A helical minibinder for a sugar transporter subunit

The site on PTS sugar transporter subunit IIB from Erysipelotrichaceae sets an oily helix face beside loops bearing charged and polar groups. A partner must pay for any water it strips from this mixed surface. All structures and outcomes here come from computer modelling, and real binding may differ.

Target: MNFTLARVDERLAHGQIITSWTKYLGVSTIWIVDDQICKDDFMKQVLQLSAPSGIKIEIYSVQQAVDKAEQEKDSSAKVLLLFKRIQYVLDAVKQGLDIKEVNLGNLGSLAGRKSISKNVNLNPAEIEMVKELMEKGLTVYLQMLYTDSKVDIKNMI

Starting binder, 65 residues: DSEEREYLERRLRRLEDLLRRIREYLRRMEEEGDEEDSDDIEMLRMAERDIEEAIRKAIRKLERL

Modelled complex:
């Protein structure tokens, strides 16, 4: 399995940003990894029917995604991993998902979050999760558009 | 072509049903929801717009057949 991008974005697969990423990366399959959405038939239909043309949306729990990645570890299929929350990235990595970096896309302004950049806001618990990911060897970086430079988060938290 | 027309008509019905359900869900959340639901509301409002556009595109394609 080739995870060409692992991205956290509270908007999930909506909007032109994710469409441009899939075209740039040559990806036609997105995995949405979320323990709540995978149990919600209504939300699954919303995400699948509103998906951009030519994009297949697959929705898994964290454990399902880790298991499927292991079962298909020798596959060359390209997948964009998409998470709504940093917690699910951390859960997946702890369960053995083999990714080396994660892109923080859009994490909006909510009570208790502080601005890290224009589109990324984190609360103290989320900052600790990012630090834990870095301690496990992952690079955590900011990049809204594929044309932007990567900005490593380590000097911003 | 009749096969393409049937496909577009099925897609249109599914999109219209989903749009109605999204709008009902949003209406209920605005009446009963709390701050924790704000990112779900934002995501569903974006989906509402995307589905409205998909409906318009399907109608335009059907008109050209």
């Amino acid at each position: 399995m080739n995870f060409t991008l692992a991205r956290v974005d509270e908007r999930l697969a909506h909007g032109q940003i994710i469409t441009s990423w899939t075209k740039y990366l040559g990806v036609s399959t997105i995995w949405i990894v979320d323990d709540q959405i995978c149990k919600d038939d209504f939300m699954k239909q919303v995400l699948q029917l509103s998906a951009p043309s030519g994009i297949k949306i697959e929705i898994y729990s964290v454990q399902q995604a880790v298991d499927k990645a292991e079962q298909e570890k020798d596959s060359s299929a390209k997948v964009l991993l998409l998470f709504k929350r940093i917690q699910y990235v951390l859960d997946a990595v702890k369960q053995g998902l083999d990714i080396k970096e994660v892109n923080l896309g859009n994490l909006g302004s909510l009570a208790g979050r502080k601005s890290i950049s224009k589109n990324v806001n984190l609360n103290p618990a989320e900052i600790e999760m990012v630090k834990e990911l870095m301690e496990k060897g992952l690079t955590v970086y900011l990049q809204m558009l594929y044309t932007d430079s990567k900005v490593d988060i380590k000097n911003m938290i | 072509d009749s096969e393409e027309r049937e496909y577009l008509e099925r897609r249109l019905r599914r999109l219209e049903d989903l749009l109605r359900r999204i709008r009902e869900y949003l209406r209920r959340m605005e009446e009963e929801g709390d701050e924790e639901d704000s990112d779900d509301i934002e995501m569903l409002r974006m989906a509402e717009r995307d589905i409205e556009e998909a409906i318009r595109k399907a109608i335009r394609k059907l008109e050209r057949l």

Each mutant is made from, and compared with, the best design so far, called the incumbent. Substitutions are always in the binder, and they come in pairs, so neither can be credited alone.

The first mutant introduces I22Y in helix 1 and E42Y in helix 2. The starting binder has no reliable placement on the target, so its contacts are unknown. Swapping in these tyrosines is expected to leave a weaker binder. It too lacks a settled position, so contacts offer no explanation.

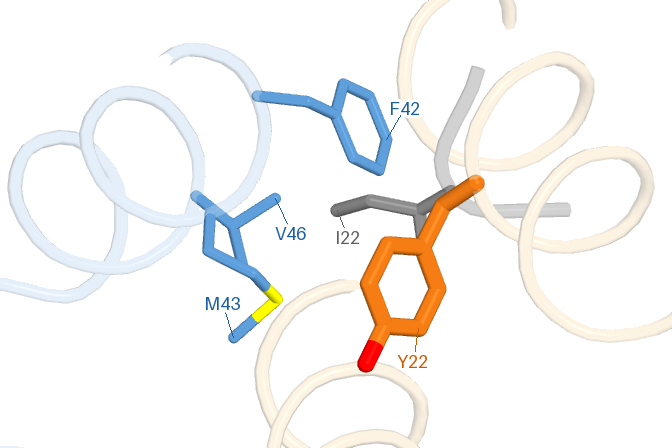
I22Y near target F42, M43 and V46, with the old side chain gray, the new one orange and target residues blue. The close-ups each come from a single predicted structure, whose polar contacts are dashed; some don't hold up in repeat predictions, and the text doesn't count them.

R14N and L18W remove a charge and add bulk on helix 1, again without known contacts. In the model, this variant seems to bind about as strongly as the incumbent. Its placement stays uncertain.

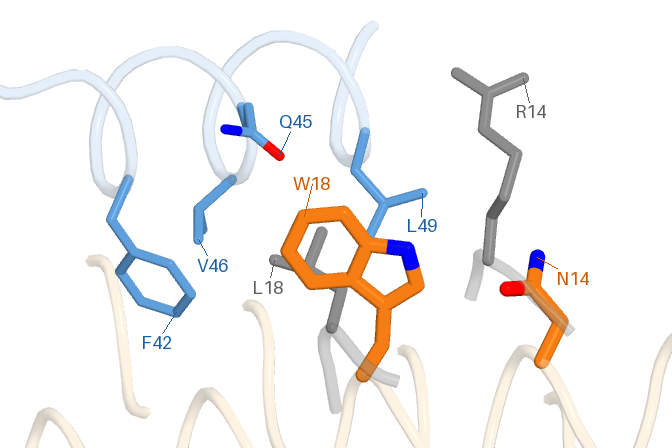
L18W and R14N near target F42, Q45, V46 and L49.

Y25E and L44F take an aromatic ring from helix 1 and add one to helix 2 of the same unplaced binder. The predicted effect on binding is neutral. No dependable interface emerges, and the starting design remains the incumbent.

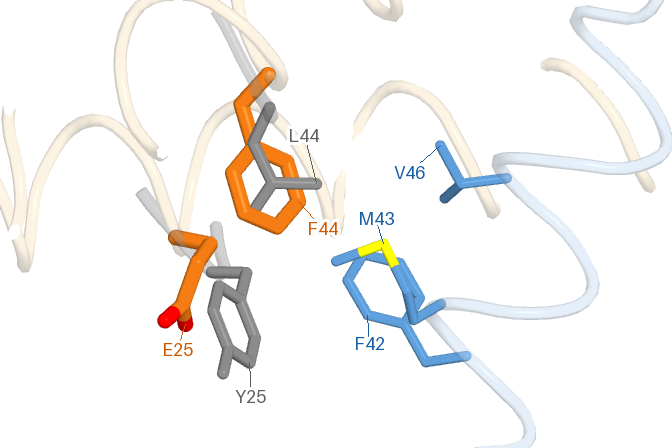
L44F and Y25E near target F42, M43 and V46.

D37L and D39T replace two helix 2 aspartates with no established partners. Predicted affinity increases, and this mutant becomes the incumbent. The binder now settles, with T39 against target E10 and L110, while L37 makes no lasting contact. Removing negative charge near the target's E10 plausibly relieves repulsion.

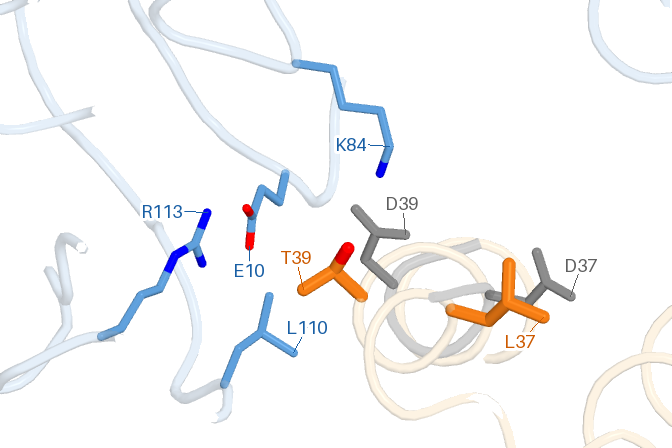
D39T and D37L near target E10, K84, L110 and R113.

I22F and A47F enlarge an isoleucine resting on target F42 and V46 and an alanine against target H14. With both in place, the binder is predicted to underperform the incumbent. F22 keeps the same partners, and F47 additionally reaches target V46, L47 and S50. However, binder L18 leaves target V46, binder E35 loses a hydrogen bond, and binder M43 shifts from target H14 to L12 and K84. The rings may wedge their neighbors out of position.

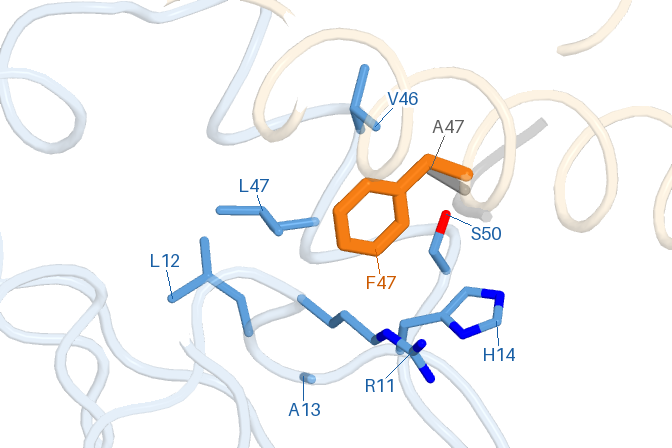
A47F near target H14, V46, L47 and S50.

E35D shortens a glutamate hydrogen-bonded to the backbone of target A111, and T39V removes the hydroxyl beside target E10 and L110. The swap should, by the prediction, leave an equally good binder, and the incumbent stays. D35 only grazes target L110 and A111, suggesting that the hydrogen bond is dispensable. V39, shaped like threonine, keeps the same packing.

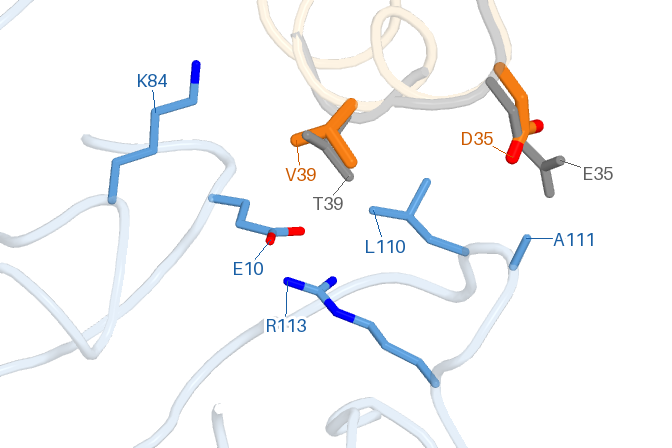
T39V and E35D near target E10, K84, L110 and A111.

E42R and M46Y alter a glutamate that brushes target R11 and a methionine lying on target R11 and H14. This variant appears in the model to bind more strongly, and becomes the incumbent. R42 meets target G108 and hydrogen-bonds to the S109 backbone, despite the nearby positive charge of target R113. Y46 stays on target R11. Binder T39 gains a hydrogen bond to target K84 and binder D50 reaches target H14, while binder E35 loses its bond. A closer fit along the loops may be responsible.

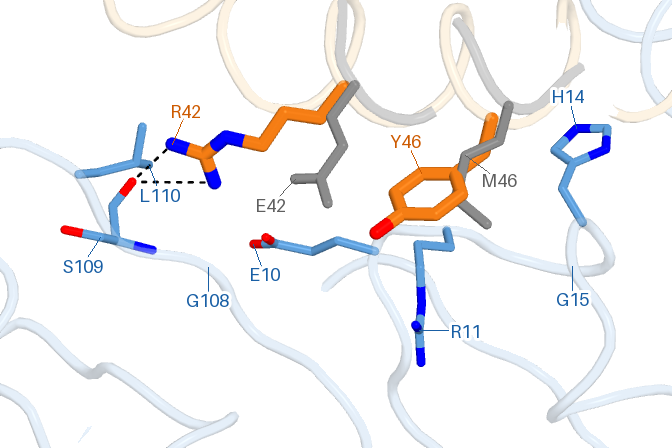
M46Y and E42R near target R11, H14, G108 and S109.

L18G removes a side chain that covers target F42, Q45, V46 and L49, while Y25W enlarges a ring on target F42. The computed effect on binding is positive, and both are carried forward. G18 merely skims target L49, but W25 spans target F42 and M43. Binder D40 also gains target M43, and binder M43 gains target L12 and K84. These additions may outweigh the lost leucine packing and glycine's poor helix propensity.

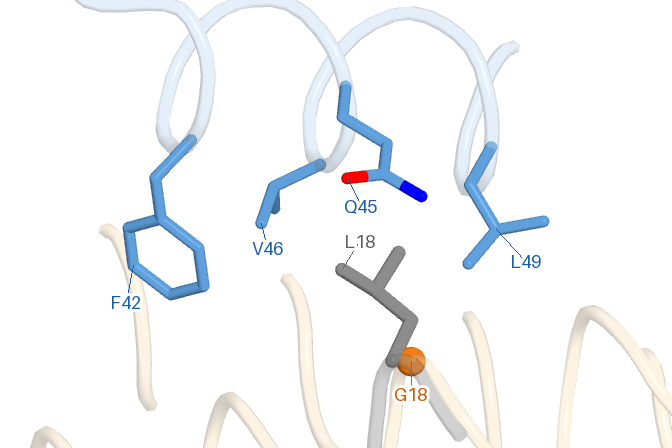
L18G near target F42, Q45, V46 and L49.

R21K changes an arginine that lies on target F42 and hydrogen-bonds to Q45, and R42Q changes one that holds the target's S109 backbone and L110. Predicted affinity decreases relative to the incumbent. K21 scarcely reaches its former partners, Q42 disengages, and binder W25 slips off target M43. Arginine's reach and flat, hydrogen-bonding tip probably matter at one or both positions.

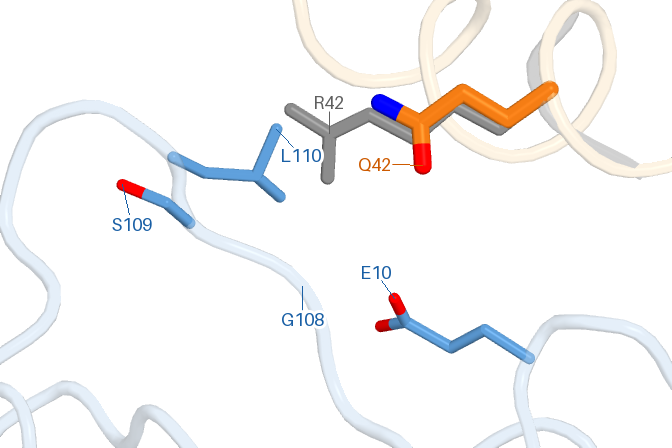
R42Q near target E10, G108, S109 and L110.

L15Y replaces a leucine on target L49, and D50Q an aspartate that sits against target H14 and hydrogen-bonds to the G15 backbone. With these in place, the binder is predicted to fall far below the incumbent. Y15 retains target L49, but Q50 moves to target S50. Binder W25 and D40 lose target M43, and binder T39 loses its bond to target K84. A short carboxylate is a good acceptor for a backbone NH, and losing it may unseat the interface.

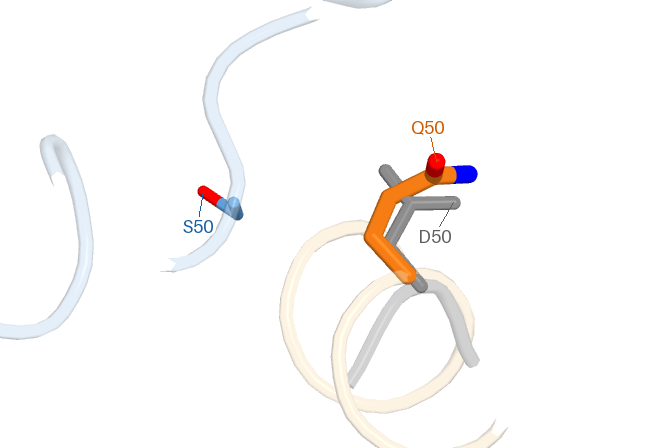
D50Q near target S50, with the old binder superimposed on the new pose.

E35K and T39K change a glutamate grazing target A111 and a threonine that touches target E10 and L110 and bonds to K84. The lysines are expected to leave a much weaker binder. K35 finds no steady partner, K39 only brushes target Q36 and K84, and binder R42 loses target S109. Since valine was tolerated earlier at position 39, lysine's length or its repulsion by target K84 is a likelier culprit than the missing hydroxyl.

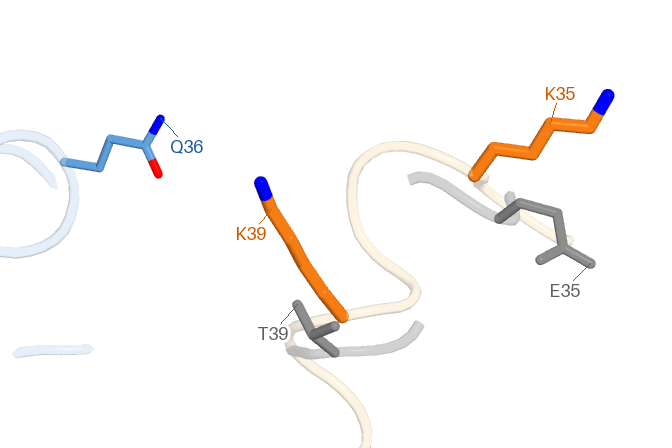
T39K and E35K with target Q36, the old binder superimposed on the new pose.

W25D and D50S replace the tryptophan on target F42 and M43 and the aspartate at target H14 and G15. The variant seems, computationally, to bind far less strongly than the incumbent. It no longer has a reliable placement. Charge is poorly suited to that oily patch, and serine may not replace the carboxylate at the loop.

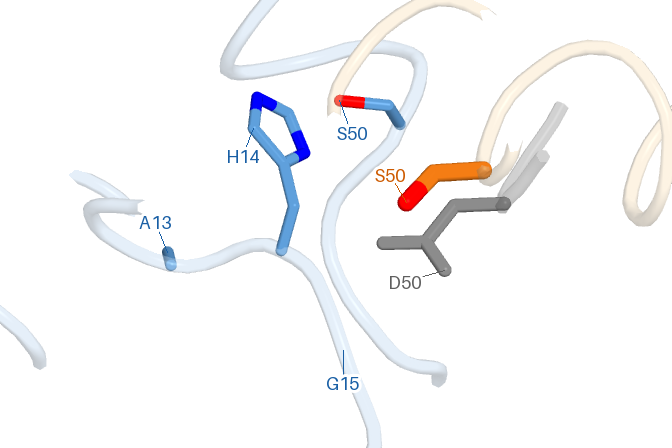
D50S near target A13, H14, G15 and S50.

D40E lengthens an aspartate that touches target M43 and forms a salt bridge with K84, while A47P replaces the alanine against target H14. The predicted effect is strongly negative. Again no dependable complex forms. Proline lacks a backbone NH and may kink helix 2, though the longer acid could also fit poorly.

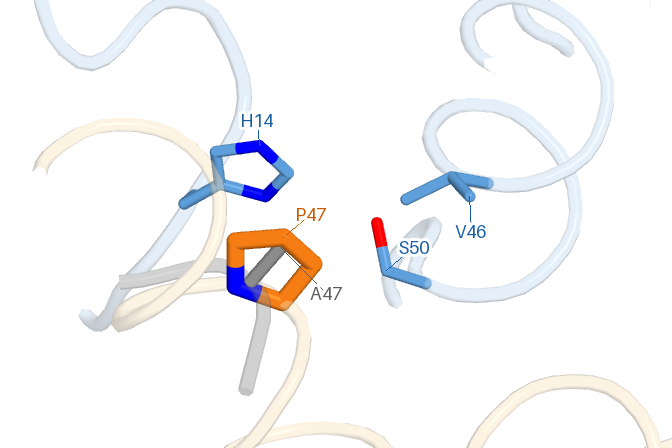
A47P near target H14, V46 and S50.

R14E reverses a charge at the fringe of target L49, and L44M replaces a leucine on target M43 and V46. Computed affinity increases, giving a new incumbent. E14 remains peripheral, whereas M44 adds target F42, perhaps because its unbranched chain adapts to the surface. Binder R11 gains a hydrogen bond to the target's L49 backbone, although binder W25 and D40 leave target M43.

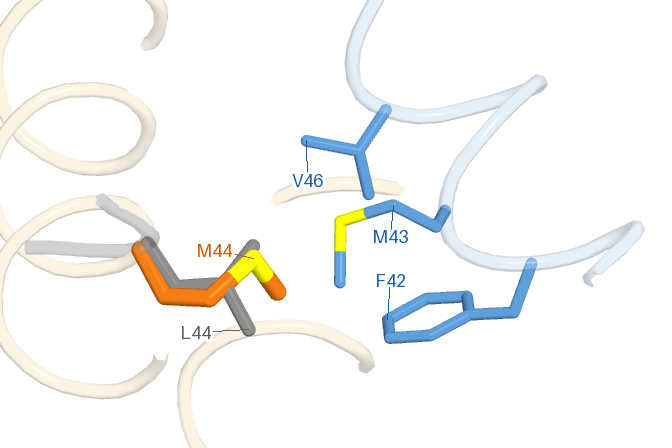
L44M near target F42, M43 and V46.

G18I and A54N change a glycine skimming target L49 and an alanine with no regular partner. With both in place, the binder is predicted to outperform the incumbent, and replaces it. I18 covers target F42, Q45, V46 and L49, as leucine once did, and N54 hydrogen-bonds to the backbone of target L49 and A51. Refilling the gap and adding these bonds probably outweigh the loss of binder R11's bond and of binder A47's contact with target H14.

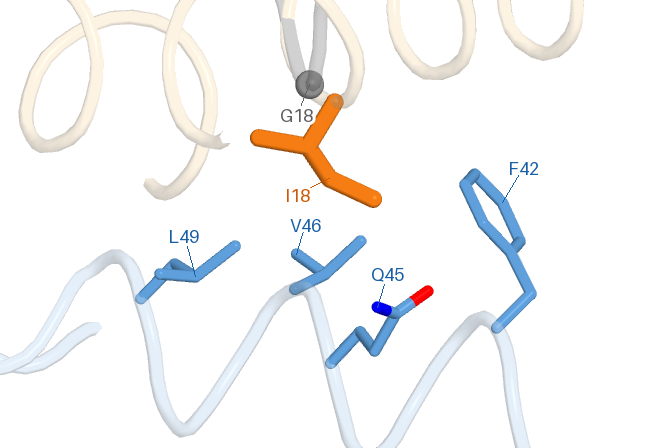
G18I near target F42, Q45, V46 and L49.

R45K changes an arginine with no lasting target contact, and I51L an isoleucine on target L49 and S50. These conservative swaps are expected to leave a weaker binder. K45 remains unengaged and L51 keeps the same partners, so the contacts do not account for the decline.

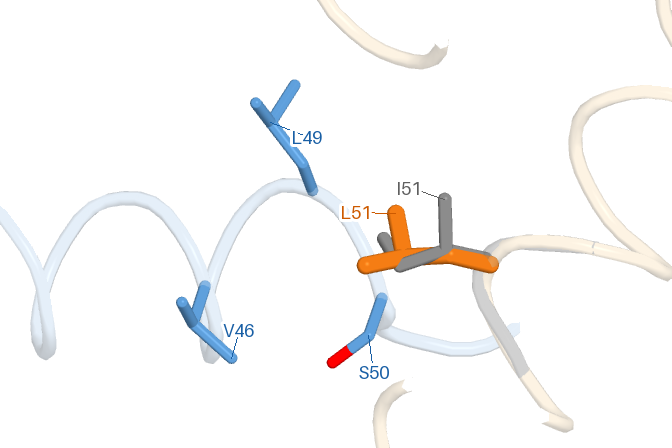
I51L near target V46, L49 and S50.

The best design carries R14E, L18I, Y25W, D37L, D39T, E42R, L44M, M46Y and A54N. It is predicted to bind far better than the start, through a confidently modelled interface.

Final binder: DSEEREYLERRLRELEDILRRIREWLRRMEEEGDEELSTDIRMMRYAERDIEENIRKAIRKLERL

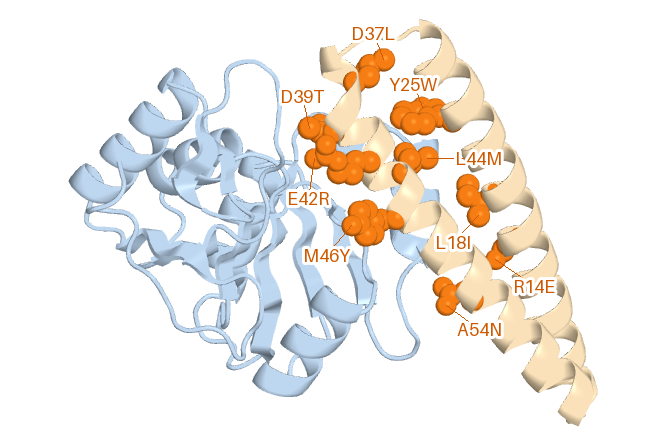
The final complex, with the target pale blue, the binder pale orange and side chains that differ from the start as orange spheres.

The predictions favor hydrophobic cover for the target helix from F42 to L49, supplied by binder L15, I18, I22, W25, M44 and I51, with binder R21 bonding to target Q45. Along the loops, they favor binder M43 and Y46 against target R11, and compact polar residues: binder T39 and D40 for target K84, binder D50 for the target's G15 backbone, and binder N54 for the backbone of target L49 and A51. Binder R42 arrives with an improvement but is not among the final contacts.

With the caution that every substitution has a companion, the predictions disfavor aromatic rings at binder position 22, charge at 25 or 39, bulk or proline at 47, and replacing the aspartate at 50.